# A minibinder on the strands of a DUF3846 protein

The starting design was a 90-residue minibinder modelled against a DUF3846 domain-containing protein from Bacillales. It lay with its strands across those of the target and its last helix alongside.

Target sequence: MNVYAINFNTKTFKIEADVHEIEYNNLDEQYEKLVELLNAEGLDVIDYNDDIAILVDDRGFEKKNNPVFEVKTEDNISCQLAGKLLFVRNIYNEESTDFGSITPQDVFHLKNNLLIALTGVLENTL

Starting binder sequence: MKTLEELLEFLKSNYKTIERKIKIDGKDVTLYIVEFEEIQFTLIVFEDTGDARANNYGGPPLKNLTLKELIDKINKGEFFRELEEYRKRR

In silico complex, binder last:
Amino acid sequence: MNVYAINFNTKTFKIEADVHEIEYNNLDEQYEKLVELLNAEGLDVIDYNDDIAILVDDRGFEKKNNPVFEVKTEDNISCQLAGKLLFVRNIYNEESTDFGSITPQDVFHLKNNLLIALTGVLENTL
Amino acid sequence: MKTLEELLEFLKSNYKTIERKIKIDGKDVTLYIVEFEEIQFTLIVFEDTGDARANNYGGPPLKNLTLKELIDKINKGEFFRELEEYRKRR
Repeated sequence: MNVYAINFNTKTFKIEADVHEIEYNNLDEQYEKLVELLNAEGLDVIDYNDDIAILVDDRGFEKKNNPVFEVKTEDNISCQLAGKLLFVRNIYNEESTDFGSITPQDVFHLKNNLLIALTGVLENTL
Repeated sequence: MKTLEELLEFLKSNYKTIERKIKIDGKDVTLYIVEFEEIQFTLIVFEDTGDARANNYGGPPLKNLTLKELIDKINKGEFFRELEEYRKRR
């Protein structure tokens, strides 16, 4: 599956946005590959809209050097998110909602419509 | 305008601006989070050199600008026009 990722590189001081491809044989492996791409142990889900989900480290605010982003959903709801952001498609089945490949059309939409800003970088972990 | 100081005066005088002093990878920086009509962009100022860059200034595609590039686009009337066009598409 294809994943659109946004991160902040603390060594170059640049926002980075790229499409990554991951391979998996089942949903458990898909989850493992997604948290690995986040450099995390678990993930949270925030819907950008009905079709596109944002995946983020569920403990991102606990980690030193993580970027903090303010992101607005398509409905203009503001969220503070910490760490790398992954954008994936929501796939609606009769009995479940699963994650699917971000499409070239989804990436084009995000590039033209996503409101995102770097608002901080986490310094302290107490 | 030509300098970081002139740019900061311009931004603070015309737009809501949040200032945050933080340390990134051992470097002291000041973030200026600037709001233009619900669109945010961030200017990162390096306190040791006075150099700067703008990140994620709300124009598609997602952008990283040097201080010179940002000043040039504002002077030409392109930067905020592009942000307004982006806002209108939403």

The binder's first three strands covered the target's F8, F13 and the stretch from L118 to E123. Binder residues N55, L62 and N64 gathered around target I15, while the binder's C-terminal end reached target N112, N113 and L115.

All structures here were generated by computer, and all binding effects were predicted from them rather than measured. Each variant made one change to the running best, initially the starting design.

## The first strand

The change I22M replaced an isoleucine in the binder's first strand that rested on target G120, V121 and E123. In predicted binding, the result was a gain over the running best. Methionine touched the same residues, and binder I44 gained contact with target F13, so the longer, more flexible chain may have let the sheet settle more closely. I22M was carried forward.

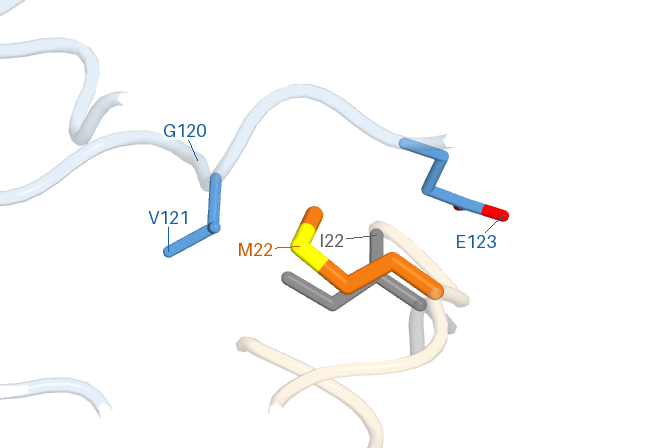
I22M beside target G120, V121 and E123, with the old side chain in gray, the new one in orange and target residues in blue. Each close-up shows one of several predicted models, with close polar atoms joined by dashes; the text counts only contacts that most of the models share.

R20E reversed the charge of a first-strand arginine that hydrogen-bonded to the backbone of target T119. The binder bearing it was predicted to underperform the running best by a wide margin. It could not be placed reliably on the target. Glutamate cannot donate a hydrogen bond as arginine does, which may have been part of the cause.

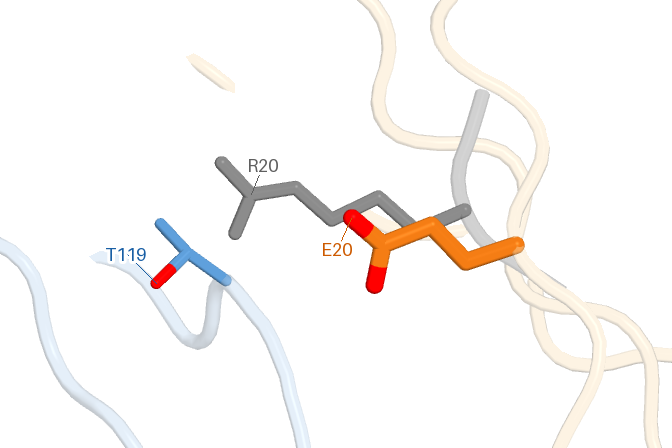
R20E shown with target T119.

## The sheet facing target F13 and G120

F46Y added a hydroxyl to a third-strand ring that lay against target F13. The computed verdict was a large loss. Tyrosine still met F13, and binder V29 now did too, so the contacts did not explain the result. One possibility is that the hydroxyl was buried without a hydrogen-bonding partner.

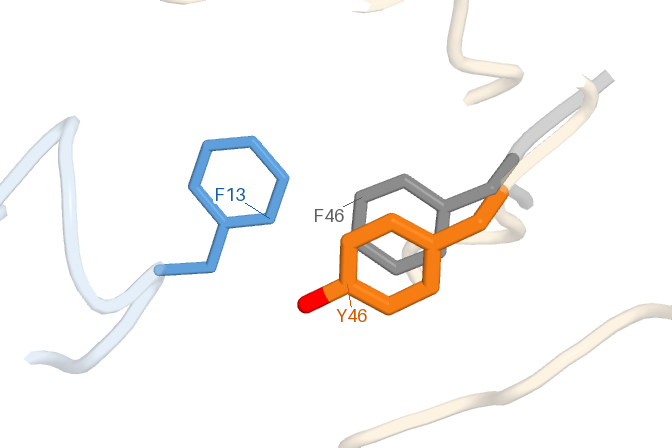
F46Y shown with target F13.

V29L enlarged a second-strand valine that only grazed target F13. Computationally, this variant bound unfavorably compared with the running best. Leucine made fuller contact with F13, but binder I44 lost its own, suggesting that the extra bulk displaced a neighbor from the ring.

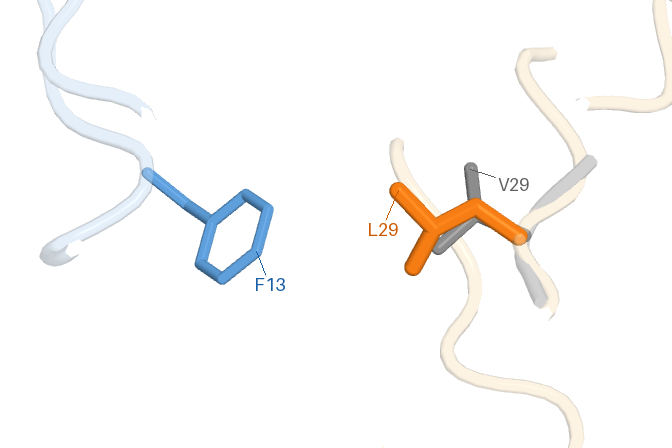
V29L shown with target F13.

L31H put a polar ring in place of a second-strand leucine seated on target G120. Predicted affinity declined steeply from the running best. The binder adopted a different pose, with histidine hydrogen-bonding to target D44 and to the backbone of target V45, against which it also rested. Glycine leaves the backbone exposed, and a nonpolar cover there probably helped hold the original arrangement.

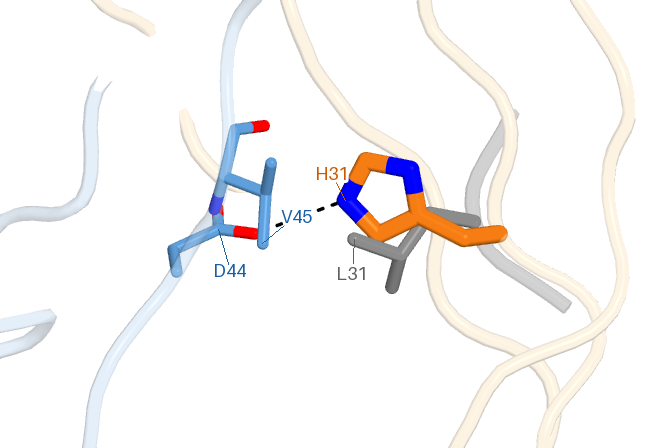
L31H with target D44 and V45, the old binder superimposed on the new pose.

## The C-terminal end and the central loop

R90L replaced the binder's last residue, which touched target L115 and hydrogen-bonded to target N76 and the backbones of T73 and N113. Modelled binding showed a loss relative to the running best. Leucine lay against N113 and L115 without those bonds, and binder P61 met target K111. In this setting, the new packing apparently did not make up for what arginine had supplied.

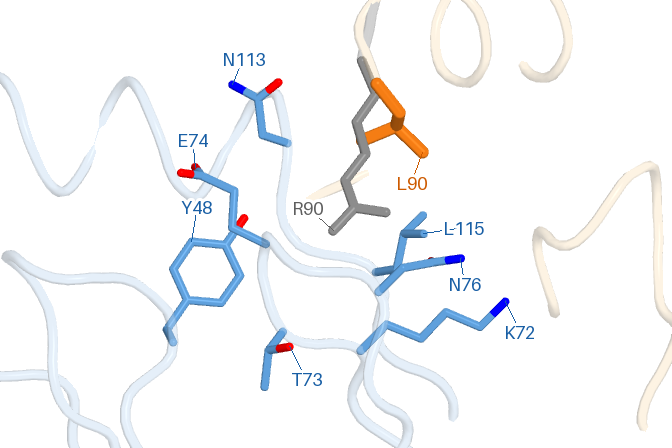
R90L among target Y48, K72, T73, E74, N76, N113 and L115.

N55A trimmed a loop asparagine that bonded to the backbone of target F13 and leaned on target I15. In the prediction, it performed like the running best. Alanine only brushed target F8, F13 and I15, and binder N56 lost contact with I15, while binder R89 gained a hydrogen bond to target N112. The asparagine's bond may have been worth little, or its loss may have been offset. N55 was kept.

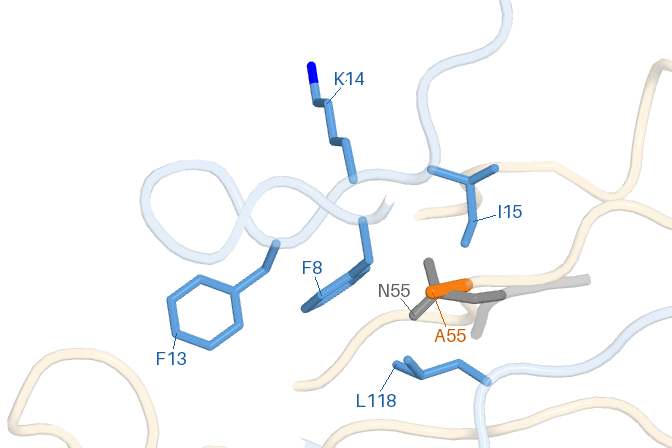
N55A among target F8, F13, K14, I15 and L118.

Y86L changed a tyrosine in the binder's third helix that contacted target N112, N113 and L115 and hydrogen-bonded to the backbone from N112 to L114. The predicted verdict was a gain. Leucine gave up those bonds but stayed against N113 and L115, and binder R90 added a bond to the backbone of target E74. A smaller nonpolar side chain may have let the helix end seat better. The running best became I22M/Y86L.

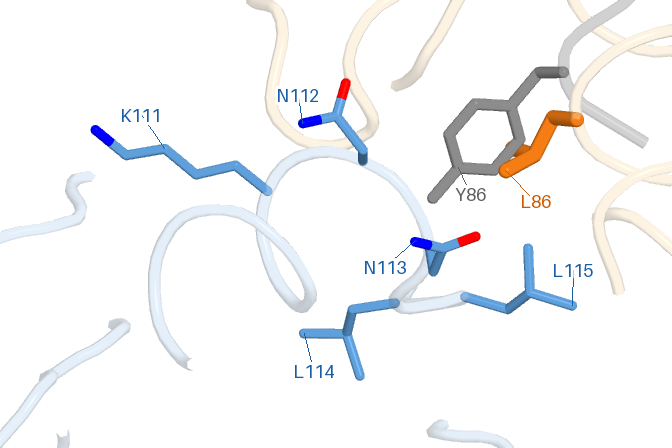
Y86L beside target K111, N112, N113, L114 and L115.

R90V removed the terminal arginine, which now bonded to target N76 and the backbones of T73, E74 and N113, and lay against N113 and L115. Computationally, the variant bound comparably to the running best. Valine kept only the packing, and binder L86 lost touch with N113. The arginine's hydrogen bonds thus seemed replaceable here, although the contacts did not show what compensated. The change was not adopted.

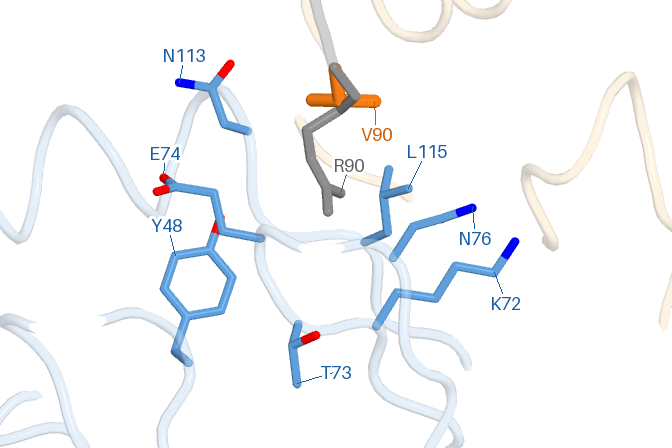
R90V among target Y48, K72, T73, E74, N76, N113 and L115.

R89Q shortened and neutralized the neighboring helix residue, which hydrogen-bonded to the backbone of target N112. Expected affinity showed no real departure from the running best. Glutamine only skimmed target N112 and N113, so the lost bond probably contributed little, as is common where water can substitute. R89 stayed.

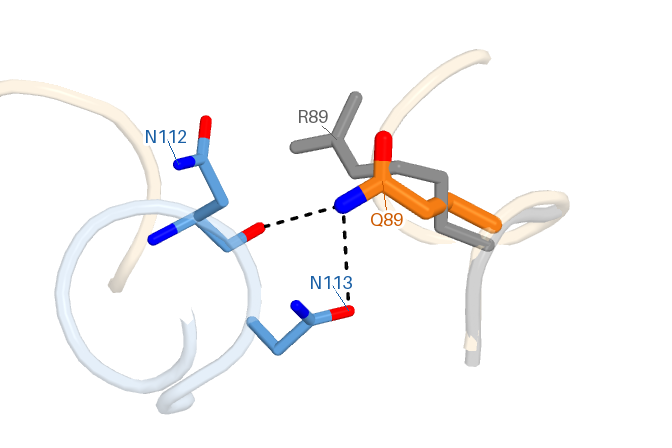
R89Q beside target N112 and N113.

## The second strand and the loops around the interface

L31Q placed an amide where the binder's leucine covered target G120. The predicted result was a large loss of binding relative to the running best. Glutamine scarcely reached target L118, T119 and G120. Binder M22 came away from target G120 and V121, and binder K27 from target F13, although binder Y57 met target A117. Together with the histidine variant, this suggested that a polar group at position 31 unsettled the surrounding sheet contacts.

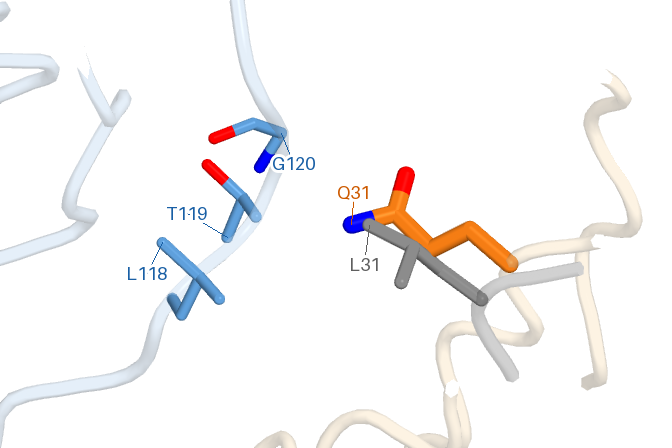
L31Q beside target L118, T119 and G120.

P61A replaced a loop proline that had only glancing contact with target K111. The binder bearing it was predicted to perform like the running best. Alanine made no lasting contact with the target, and the rigidity of proline appeared unnecessary. The running best was unchanged.

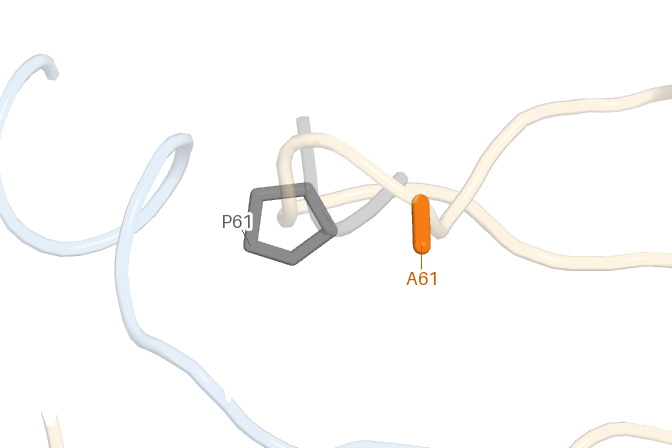
P61A with the old binder superimposed on the new pose and no target residue near enough to draw.

R90A cut back to a methyl the arginine that bonded to target T73, E74, N76 and N113 and rested against N113 and L115. The computed verdict was a loss. Alanine retained only the L115 contact. It may have been too small to cover what valine had covered, yet size alone was no rule, since leucine had also lost ground, albeit while the binder still carried Y86.

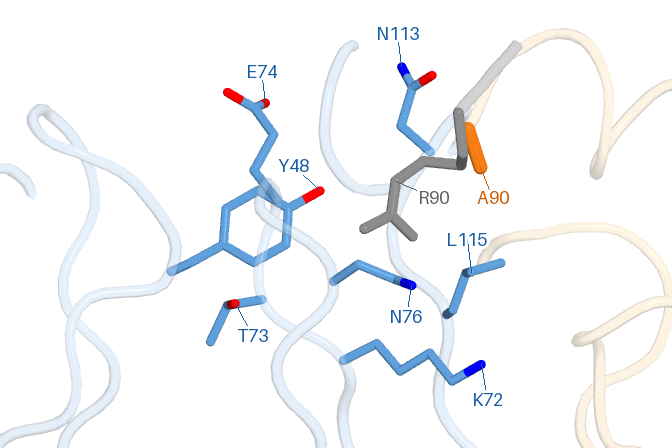
R90A among target Y48, K72, T73, E74, N76, N113 and L115.

D25N neutralized a loop aspartate that lay against target K11 and formed a salt bridge with it. In the model, this binder bound about as well as the running best. Asparagine touched target T10 instead. Salt bridges between flexible loops often yield little net energy, which could account for the tie. D25 was retained.

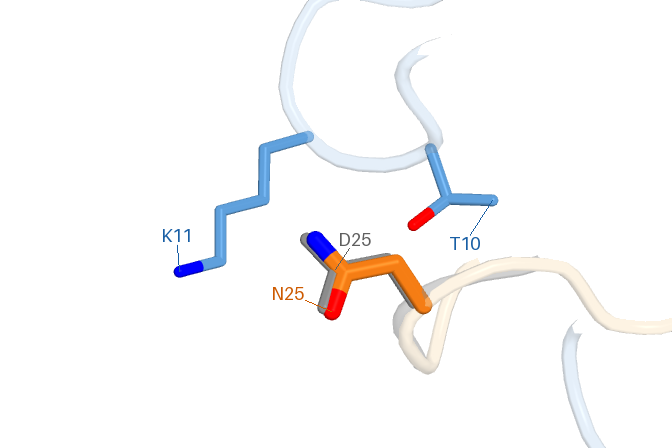
D25N beside target T10 and K11.

## The hydrophobic patch and the interface margins

I44W introduced the largest side chain at a third-strand position that contacted target F8 and F13. Predicted affinity fell far below that of the running best. Tryptophan kept both partners and also reached target L118, G120 and V121, while binder L31 met target T119. However, binder M22 lost target V121, and binder D25 no longer lay against target K11. The ring probably crowded a region that already fitted, touching more at its neighbors' expense.

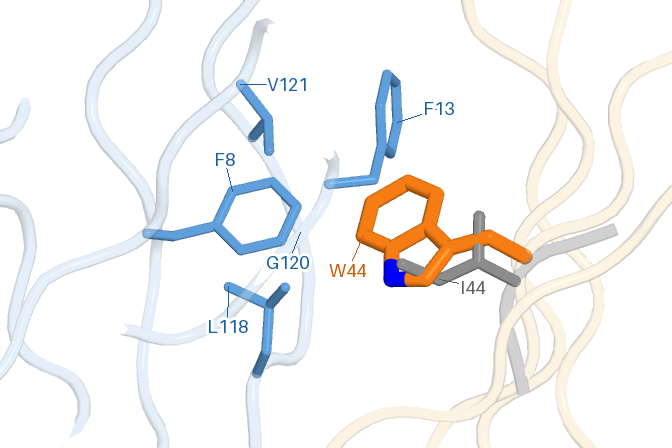
I44W among target F8, F13, L118, G120 and V121.

P61G exchanged the loop proline, which just brushed target K111, for the most flexible residue. Modelled binding came out level with the running best. Glycine had no persistent target partner, and binder Y57 gained contact with target I6. As with alanine, the position seemed to ask little of its side chain, and the change was not carried forward.

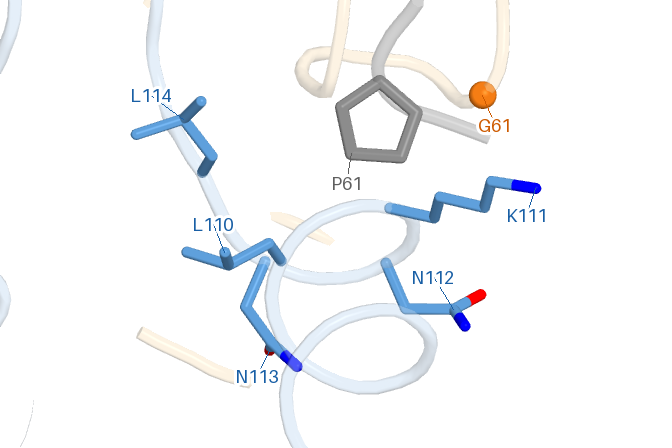
P61G shown with target L110, K111, N112, N113 and L114.

F46L swapped the binder's ring against target F13 for a branched aliphatic chain. This variant was predicted to match the running best. Leucine still touched F13, and binder V29 joined it as binder I44 drew away; binder R89 also bonded to target N113. Read beside the tyrosine variant, this implied that nonpolar character mattered more than aromaticity. F46 remained.

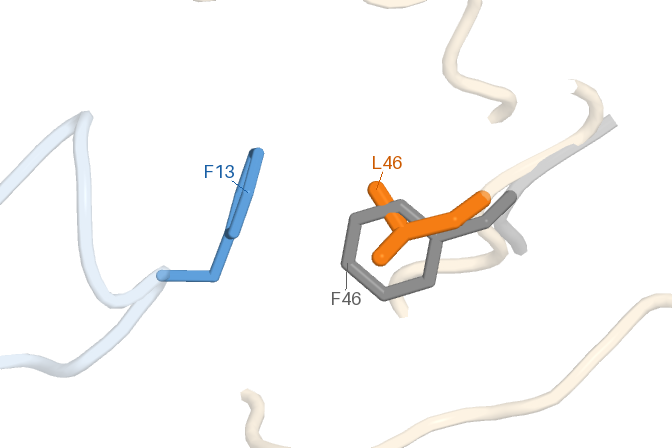
F46L shown with target F13.

I24M changed a first-strand isoleucine nestled among target T10, F13 and V121. The verdict on predicted binding was a loss. Methionine kept F13 and V121 and traded T10 for target F8, while binder I44 lost F13. Isoleucine's compact, beta-branched shape suits a strand and may have left more room for I44. The same substitution had helped at position 22, so its value depended on the surroundings.

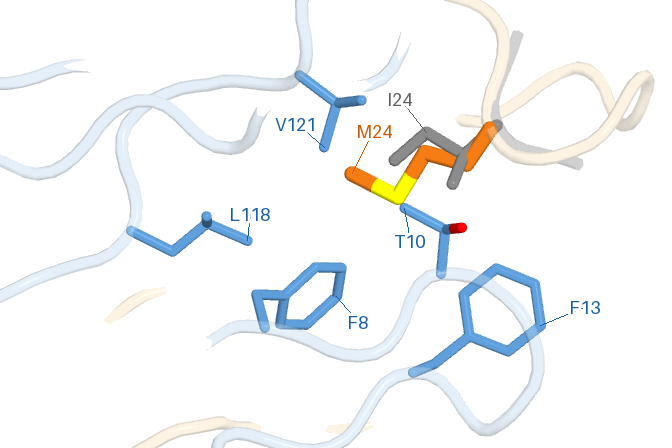
I24M among target F8, T10, F13, L118 and V121.

Q40I replaced a third-strand glutamine in faint contact with target E70, I116, A117 and T119. Computationally, the binder carrying it bound comparably to the running best. Isoleucine sat more firmly against E70 and A117, but any benefit may have been cancelled by putting a nonpolar group beside a carboxylate. The change was left out.

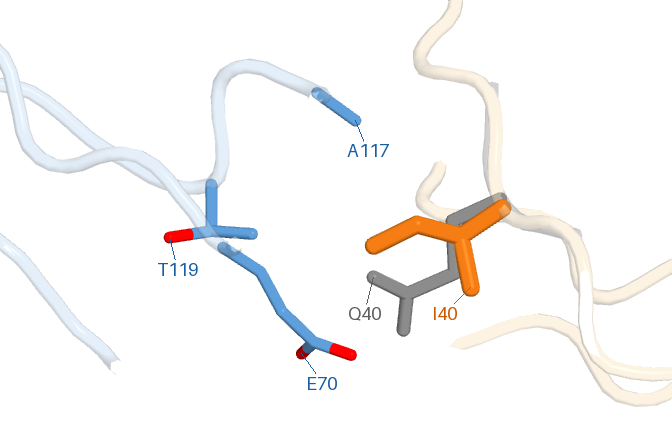
Q40I beside target E70, A117 and T119.

## The whole interface

The overall best design was I22M/Y86L. It was predicted to bind better than the starting design, and its interface was modelled with confidence.

Final binder sequence: MKTLEELLEFLKSNYKTIERKMKIDGKDVTLYIVEFEEIQFTLIVFEDTGDARANNYGGPPLKNLTLKELIDKINKGEFFRELEELRKRR

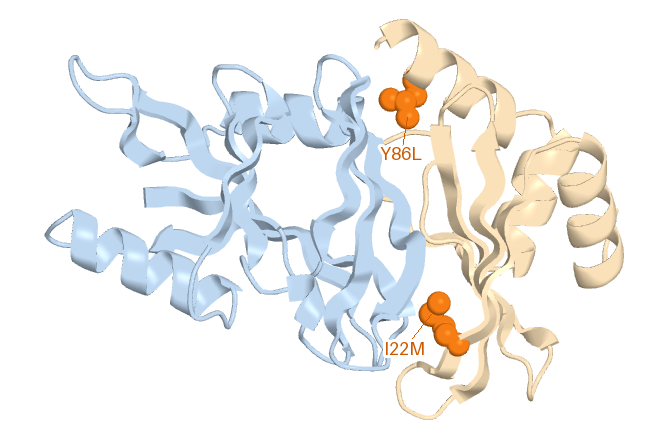
The final complex, with the target in pale blue, the binder in pale orange and the side chains changed by I22M/Y86L as orange spheres.

The predictions favored a closely fitted nonpolar sheet over target F8, F13, G120 and V121. On the binder, that meant methionine at 22, isoleucine at 24 and 44, valine at 29, leucine at 31, and phenylalanine or leucine at 46, with arginine at 20 bonding to the backbone of target T119. Near target N113 and L115, they favored leucine over tyrosine at binder position 86, and arginine or valine at 90. Binder positions 25, 40, 55, 61 and 89 tolerated the changes tried without benefiting from them.

The changes to avoid, by these predictions, were a negative charge at binder position 20, polar groups at 31 or 46, extra bulk at 29 or 44, methionine at 24, and alanine or leucine at 90. They favored side chains that fitted alongside their neighbors over those that simply reached more of the target.